An arginine on a helix of the target, a STAS/SEC14 domain-containing protein from Phyllobacteriaceae, meets the starting antibody in two ways: it lies against a tryptophan and pairs with a glutamate. Around it are more arginines and a group of aromatic side chains.

Target sequence: MLNPLDSMPAVRRIETNRDDAYAFEITGHISAADVENFYGLLEGAYALHDRIDLLVKMVDNDGVDWSQISPDTTSEGRDIASKHIRRCATVGKSSGARYLERFFRPPSPVETRHFDTEGEMEAWAWLGASPTNSE

Starting antibody variable domains: VH: EVQLVESGGGLVQPGRSLRLSCTASGFTFSNFWMDWVRQAPGKGLEWVAEIKNENYNYHTEYAESVKGRFTISRDDSKSIVYLQMNSLRTEDTALYYCTRFGPTSGSLNPRDQEAVWGKGTTVTVSS VL: DIQMTQSPSSVSASVGDRVTITCRASQSVIDFLNWYQQKPGKAPKLLIYKASTLASGVPSRFSGSGSGTDFTLTISSLQPEDFASYFCQQNFYSSITFGGGTKVEME

Co-folded model of the target and the binder:
Amino acid sequence: MLNPLDSMPAVRRIETNRDDAYAFEITGHISAADVENFYGLLEGAYALHDRIDLLVKMVDNDGVDWSQISPDTTSEGRDIASKHIRRCATVGKSSGARYLERFFRPPSPVETRHFDTEGEMEAWAWLGASPTNSE
Amino acid sequence: EVQLVESGGGLVQPGRSLRLSCTASGFTFSNFWMDWVRQAPGKGLEWVAEIKNENYNYHTEYAESVKGRFTISRDDSKSIVYLQMNSLRTEDTALYYCTRFGPTSGSLNPRDQEAVWGKGTTVTVSS
Amino acid sequence: DIQMTQSPSSVSASVGDRVTITCRASQSVIDFLNWYQQKPGKAPKLLIYKASTLASGVPSRFSGSGSGTDFTLTISSLQPEDFASYFCQQNFYSSITFGGGTKVEME
């Protein structure tokens, strides 16, 4: 059990009903380390599954610290994602999600689709997956 | 070959409207975001508007200088981007380019990442 | 909006000269930075995208470097056809912005 005084991470995994569907909730101010952590979690998923479906949900996000993120990190992350992701859904405000879509959204042949915050259930349906409740 | 051809420019009085069209060919239009950029005589380049594709629910963005007056739209079946320009002002006088800048949905093909410009259509707003 | 500050605003040069143009973004754009060439009466032509990647059909005398906020376009040996205006452009944030331009003129 984590220390209850610890802050919640900016990138939090959401459990799903499928072994090969991964979902993440992104909140608050996002650091370069948070972005690198996100890519690391995906690499773990790639090691377990040939192809995955991905959902990235944006909640109360107030920006990303791009100053410490190298182009090599983003380019390598996107290149690997193209080999391992089948579908990627993004959920959040259309105006606010654009920056993270440029960074987290994997390139072709990945099917990508964006849903406004009110369309989260449609995003899950589009992936053919659902969140599982934790206690 | 990739081509963008603009039309609909002309001379109009302040307060009037014009509709620009951009016909696209040589690429899968529905996979791309599309933009308008303008250049006033002897001035630099100014981004005007962008429209996303179906994957992004055709979401639009506008420069502050045109917000509320201009509307970008697209017809994927005809591969056409439009710019409806209402309440035109003298400062809207410019050469208007149709452009393909936006990231494609996941293409790693370098040619898809290269920006493409049309030749432009001239809008002159004068009394 | 992100301000793109380009310098110099003009440069006088001769064929064979090395020309360097700089572009500074008010906030990091990572490597989402393009360089364009524009001749009078013509549409901009893409030279460099993603800060350092040479566009198709562009001569190798053009090169780009930098990341984050500071970027450079270099023409290693100026040719007669290179007398033109050059613009940087960021394509990272929701509103796209351009540098003010650099006019490269014959001395």

Residues are numbered sequentially along each chain, not by an antibody scheme. Every structure and reported effect comes from a computer model's view of the interface, not from measurement.

The arginine is target R98, and its partners are heavy-chain W33 and E50. Nearby, the light chain covers target W66, Y99 and F103 and hydrogen bonds to target R102. Each design mutates the running best, initially this starting antibody, and is compared with it.

The first design changes L to G at position 108 of the heavy chain, in CDR-H3, where leucine rests against target P107. It ranks about the same, and leucine stays. The glycine backbone hydrogen bonds to target S108, while heavy-chain G106 loses a backbone bond to that residue, so gains and losses may cancel.

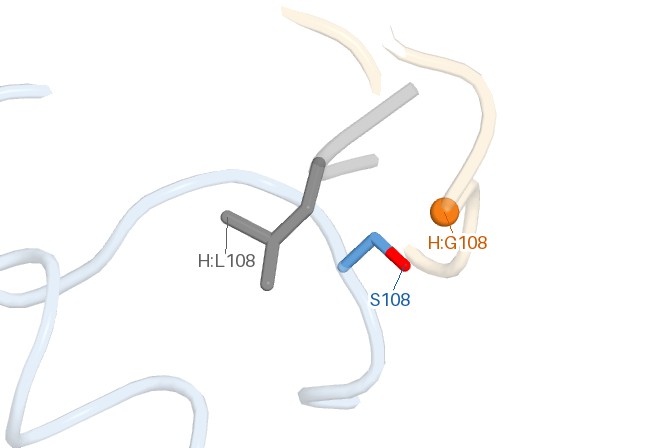
Heavy-chain L (gray) to G (orange) at position 108 near target S108 (blue), with the old binder laid onto the new pose. The close-ups each come from a single predicted structure, whose polar contacts are dashed; the text follows the consensus of the predictions, so the two can differ.

In CDR-L1, light-chain I30 touches target W66, P71 and F103. With I to V at position 30, predicted binding is essentially unchanged, and the mutation is dropped. Valine reaches only W66, but light-chain N91 and F92 pick up contacts with target R98 and Y99, respectively, perhaps making up for the missing methyl group.

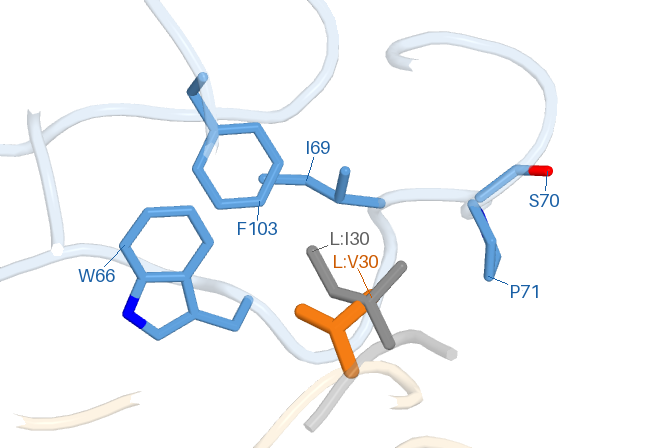
Light-chain I to V at position 30, with target W66, P71 and F103.

Next comes K to Y at position 52 of the heavy chain, in CDR-H2, where lysine has no consistent target partner. The modelled interaction gets much stronger, and this design becomes the running best. Tyrosine lies against target A97, the light-chain N91 backbone bonds to target R98, and light-chain F92 meets target Y99. The ring probably covers the small, nonpolar alanine well, and removing a positive charge near R98 may also help.

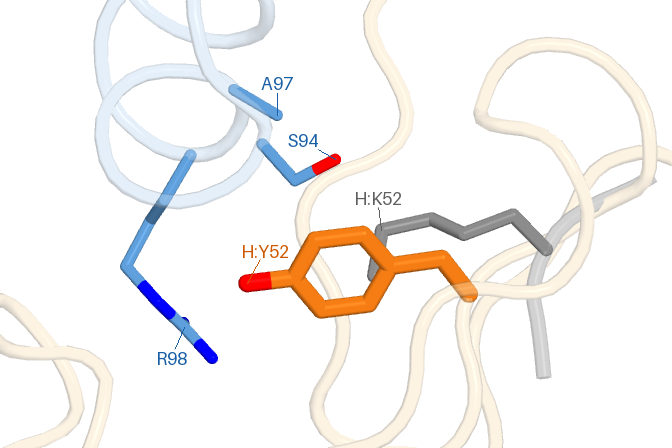
Heavy-chain K to Y at position 52, with target S94, A97 and R98.

Heavy-chain Q113, in CDR-H3, makes no lasting contact with the target. Changing Q to D at position 113 leaves the ranking about level, so glutamine is retained. Aspartate finds no partner either. CDR-H2 gains some contacts and CDR-H3 loses others, but the position itself seems too remote for its charge to matter.

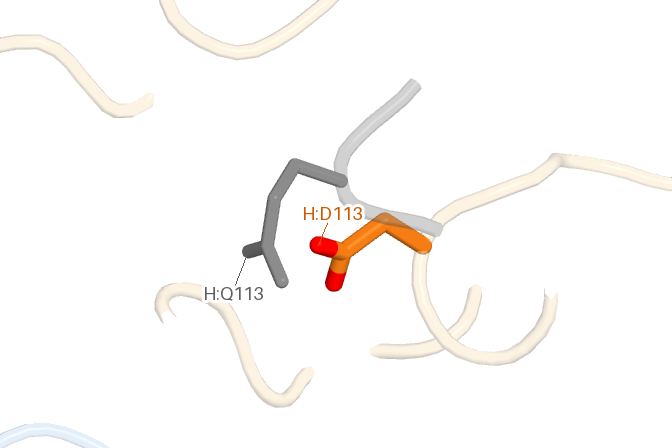
Heavy-chain Q to D at position 113, with no target residue close enough to draw.

In the running best, light-chain Y93 of CDR-L3 only grazes target R98 and Y99. The mutation Y to R at position 93 is predicted to impair binding and is discarded. Arginine does hydrogen bond to target Y99, while light-chain N91 trades its backbone bond to target R98 for a side-chain one. The cost of a positive charge near R98 may outweigh the added bond.

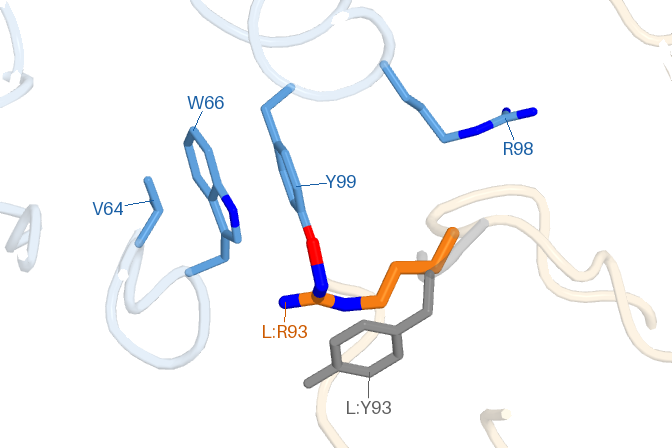
Light-chain Y to R at position 93, with target W66, R98 and Y99.

Its neighbor, light-chain F92, sits against target W66, S67, Y99 and F103. With F to D at position 92, the design is a far poorer predicted binder, and phenylalanine stays. Aspartate merely brushes target R98 and R102, and light-chain N91 loses its backbone bond to R98. A small charged group presumably cannot replace a ring among aromatic residues, even with arginines nearby.

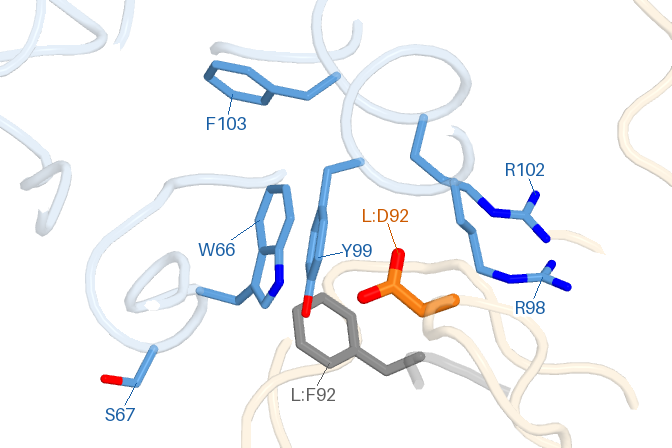
Light-chain F to D at position 92, with target W66, R98, Y99, R102 and F103.

In the same loop, light-chain N91 hydrogen bonds to target R98 and R102 through its backbone, and to R102 through its side chain. Changing N to D at position 91 makes little difference to predicted binding and is not carried forward. Aspartate keeps the backbone bonds and forms a salt bridge with R102. The cost of drawing a charge out of water may offset that attraction.

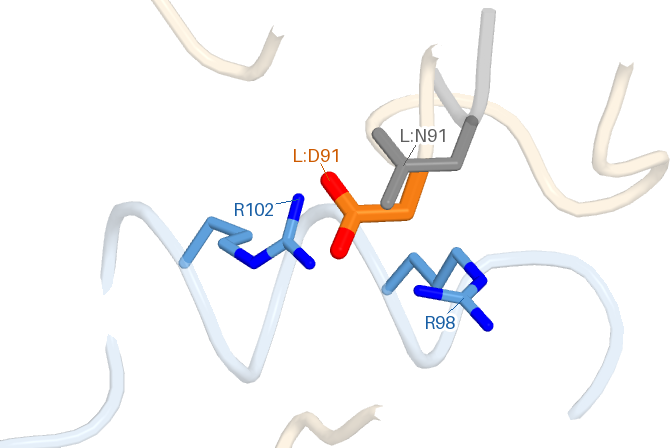
Light-chain N to D at position 91, with target R98 and R102.

Another design makes the mutation N to I at position 55 of the heavy chain, in CDR-H2, where asparagine hydrogen bonds to the backbone of target H114. It ranks alongside the running best, which stands. Isoleucine only skims target R105 and H114, while light-chain S28 gains contact with target S67. The lost bond may be worth little, or be compensated elsewhere.

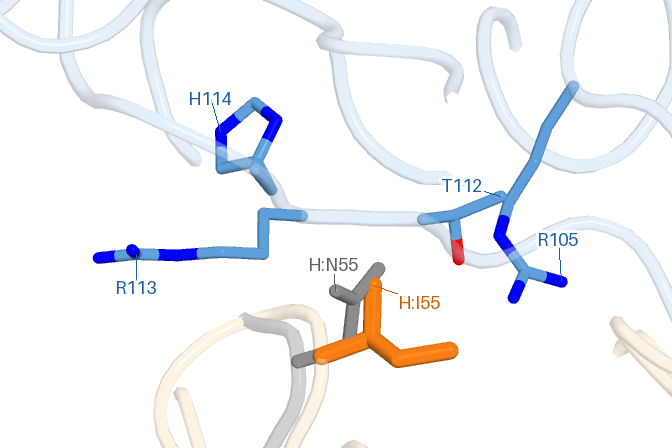
Heavy-chain N to I at position 55, with target R105 and H114.

Light-chain S28, in CDR-L1, lies just within reach of target S67. After S to E at position 28, the modelled interaction gets weaker, so serine is kept. Glutamate has no stable partner. Light-chain D31 gains a salt bridge to target R102, but light-chain K50 brings a like charge close to it, light-chain N91 loses its backbone bond to it, and light-chain F92 leaves target W66. The harm probably comes from this rearrangement.

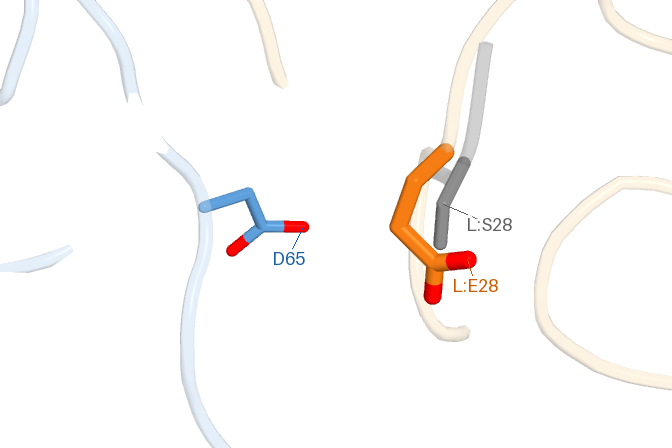
Light-chain S to E at position 28 near target D65, with the old binder laid onto the new pose.

Heavy-chain G106, in CDR-H3, bonds backbone to backbone with target S108. With G to T at position 106, the design is about as likely to bind, by the model, and glycine remains. Threonine preserves the bond and leans on target R105, while heavy-chain P103 loses touch with target E101. There appears to be room for a side chain, but little reward for this one.

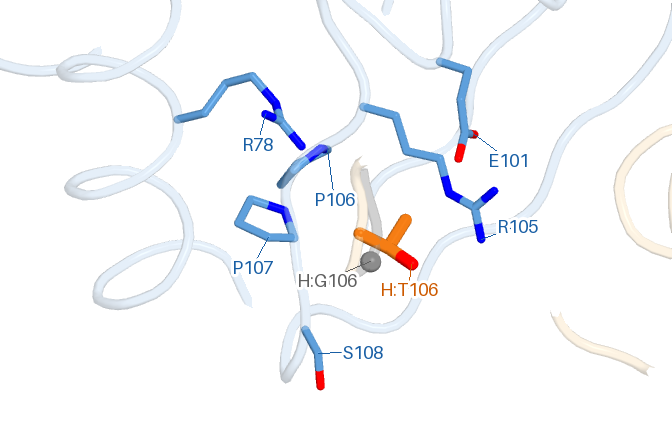
Heavy-chain G to T at position 106, with target E101, R105 and S108.

The following design changes Y to R at position 52 of the heavy chain, replacing the ring that covers target A97. It ranks worse, and tyrosine is retained. The antibody shifts on the target, arginine makes only glancing contact with target S94, R98 and E101, and heavy-chain W33 and P103 both lose contacts. Like the comparison with lysine, this suggests that a neutral ring suits this spot better than a flexible, positive side chain.

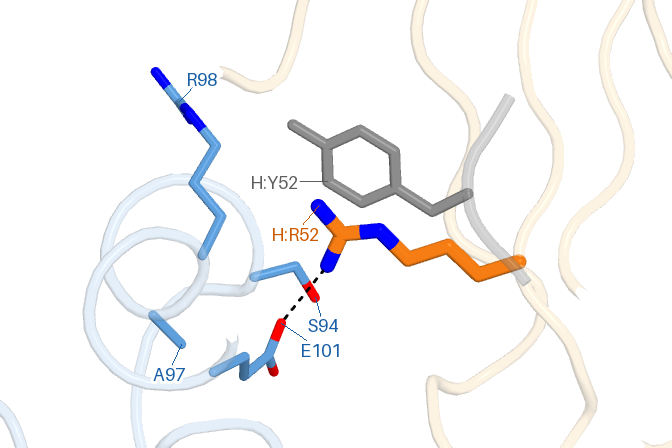
Heavy-chain Y to R at position 52, with target S94, A97, R98 and E101.

Heavy-chain P103, in CDR-H3, presses against target E101 and R102. The mutation P to G at position 103 is predicted to improve binding, and it joins heavy-chain Y52 in the running best. Glycine hardly reaches E101, and heavy-chain N55 gains contact with target H114. These contacts do not readily explain the gain; removing proline's rigid ring may let the loop settle more comfortably.

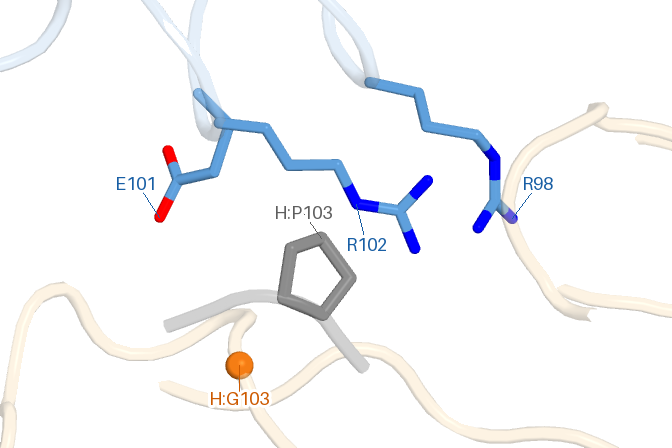
Heavy-chain P to G at position 103, with target R98, E101 and R102.

Light-chain S94, in CDR-L3, lightly touches target R98 and Y99. Changing S to P at position 94 leaves the modelled interaction much as it is, and the mutation is set aside. Proline makes the same faint contacts, suggesting that the loop already tolerates its restricted backbone.

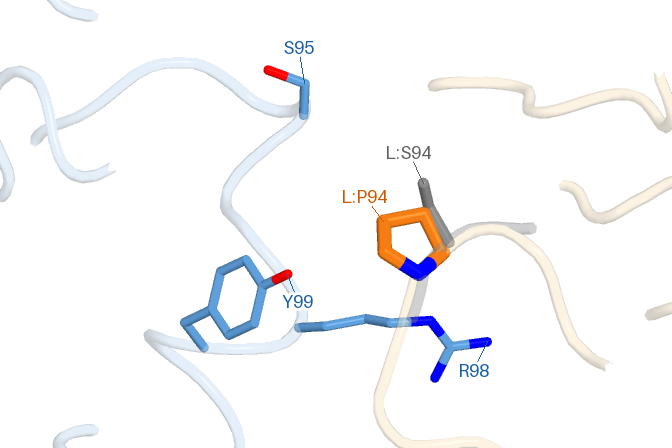
Light-chain S to P at position 94, with target S95, R98 and Y99.

In CDR-H2, heavy-chain H59 rests on target S94. With H to Q at position 59, the design is far less likely to bind, by the model, and histidine stays. Glutamine still touches that serine. Elsewhere, heavy-chain N55 no longer lies against target H114, light-chain I30 leaves target I69, and light-chain Y93 meets target Y99. These modest changes leave the large drop unexplained, though histidine's flat ring may help position the loop.

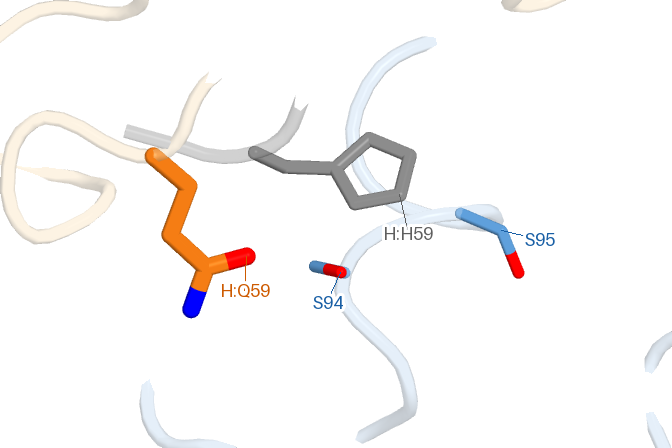
Heavy-chain H to Q at position 59, with target S94 and S95.

Light-chain F92 now nestles among target W66, Y99 and F103, with its backbone bonded to target R102. The design with F to W at position 92 ranks far worse and is not kept. Tryptophan touches the same aromatic residues but loses the backbone bond, and heavy-chain N55 rearranges its contacts toward target T112. Taken with the aspartate result, this suggests that the site needs a ring of a particular size, and that a bulkier one displaces the backbone.

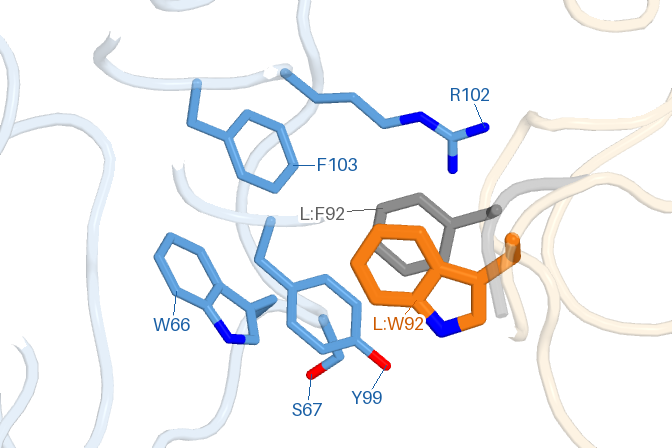
Light-chain F to W at position 92, with target W66, Y99, R102 and F103.

The best design overall carries two heavy-chain mutations, K to Y at position 52 and P to G at position 103. It is a far better predicted binder than the start, although confidence in its modelled interface is only moderate.

Final sequence: VH: EVQLVESGGGLVQPGRSLRLSCTASGFTFSNFWMDWVRQAPGKGLEWVAEIYNENYNYHTEYAESVKGRFTISRDDSKSIVYLQMNSLRTEDTALYYCTRFGGTSGSLNPRDQEAVWGKGTTVTVSS VL: DIQMTQSPSSVSASVGDRVTITCRASQSVIDFLNWYQQKPGKAPKLLIYKASTLASGVPSRFSGSGSGTDFTLTISSLQPEDFASYFCQQNFYSSITFGGGTKVEME

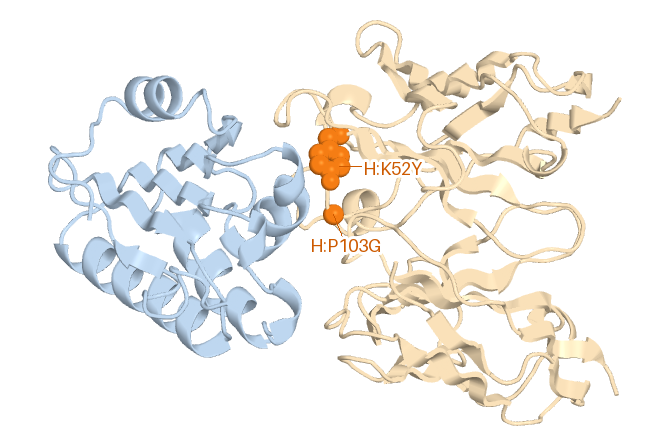
The whole final complex, with the target pale blue, the binder pale orange and the mutated heavy-chain positions 52 and 103 as orange spheres.

The predictions favor a binder that fits rings of suitable size against this target's helices: phenylalanine at light-chain position 92 among target W66, Y99 and F103, tyrosine at heavy-chain position 52 over target A97, and histidine at heavy-chain position 59 beside target S94. They also prefer glycine to proline at heavy-chain position 103. Heavy-chain W33 and E50 still hold target R98, though neither is tested by mutation, and light-chain position 91 engages target R102 about equally well with asparagine or aspartate.

The predictions disfavor a positive side chain near target R98, at heavy-chain position 52 or light-chain position 93. They also argue against glutamate at light-chain position 28, glutamine at heavy-chain position 59, and aspartate or tryptophan at light-chain position 92. On this surface, an extra hydrogen bond or salt bridge is not enough by itself to improve predicted binding.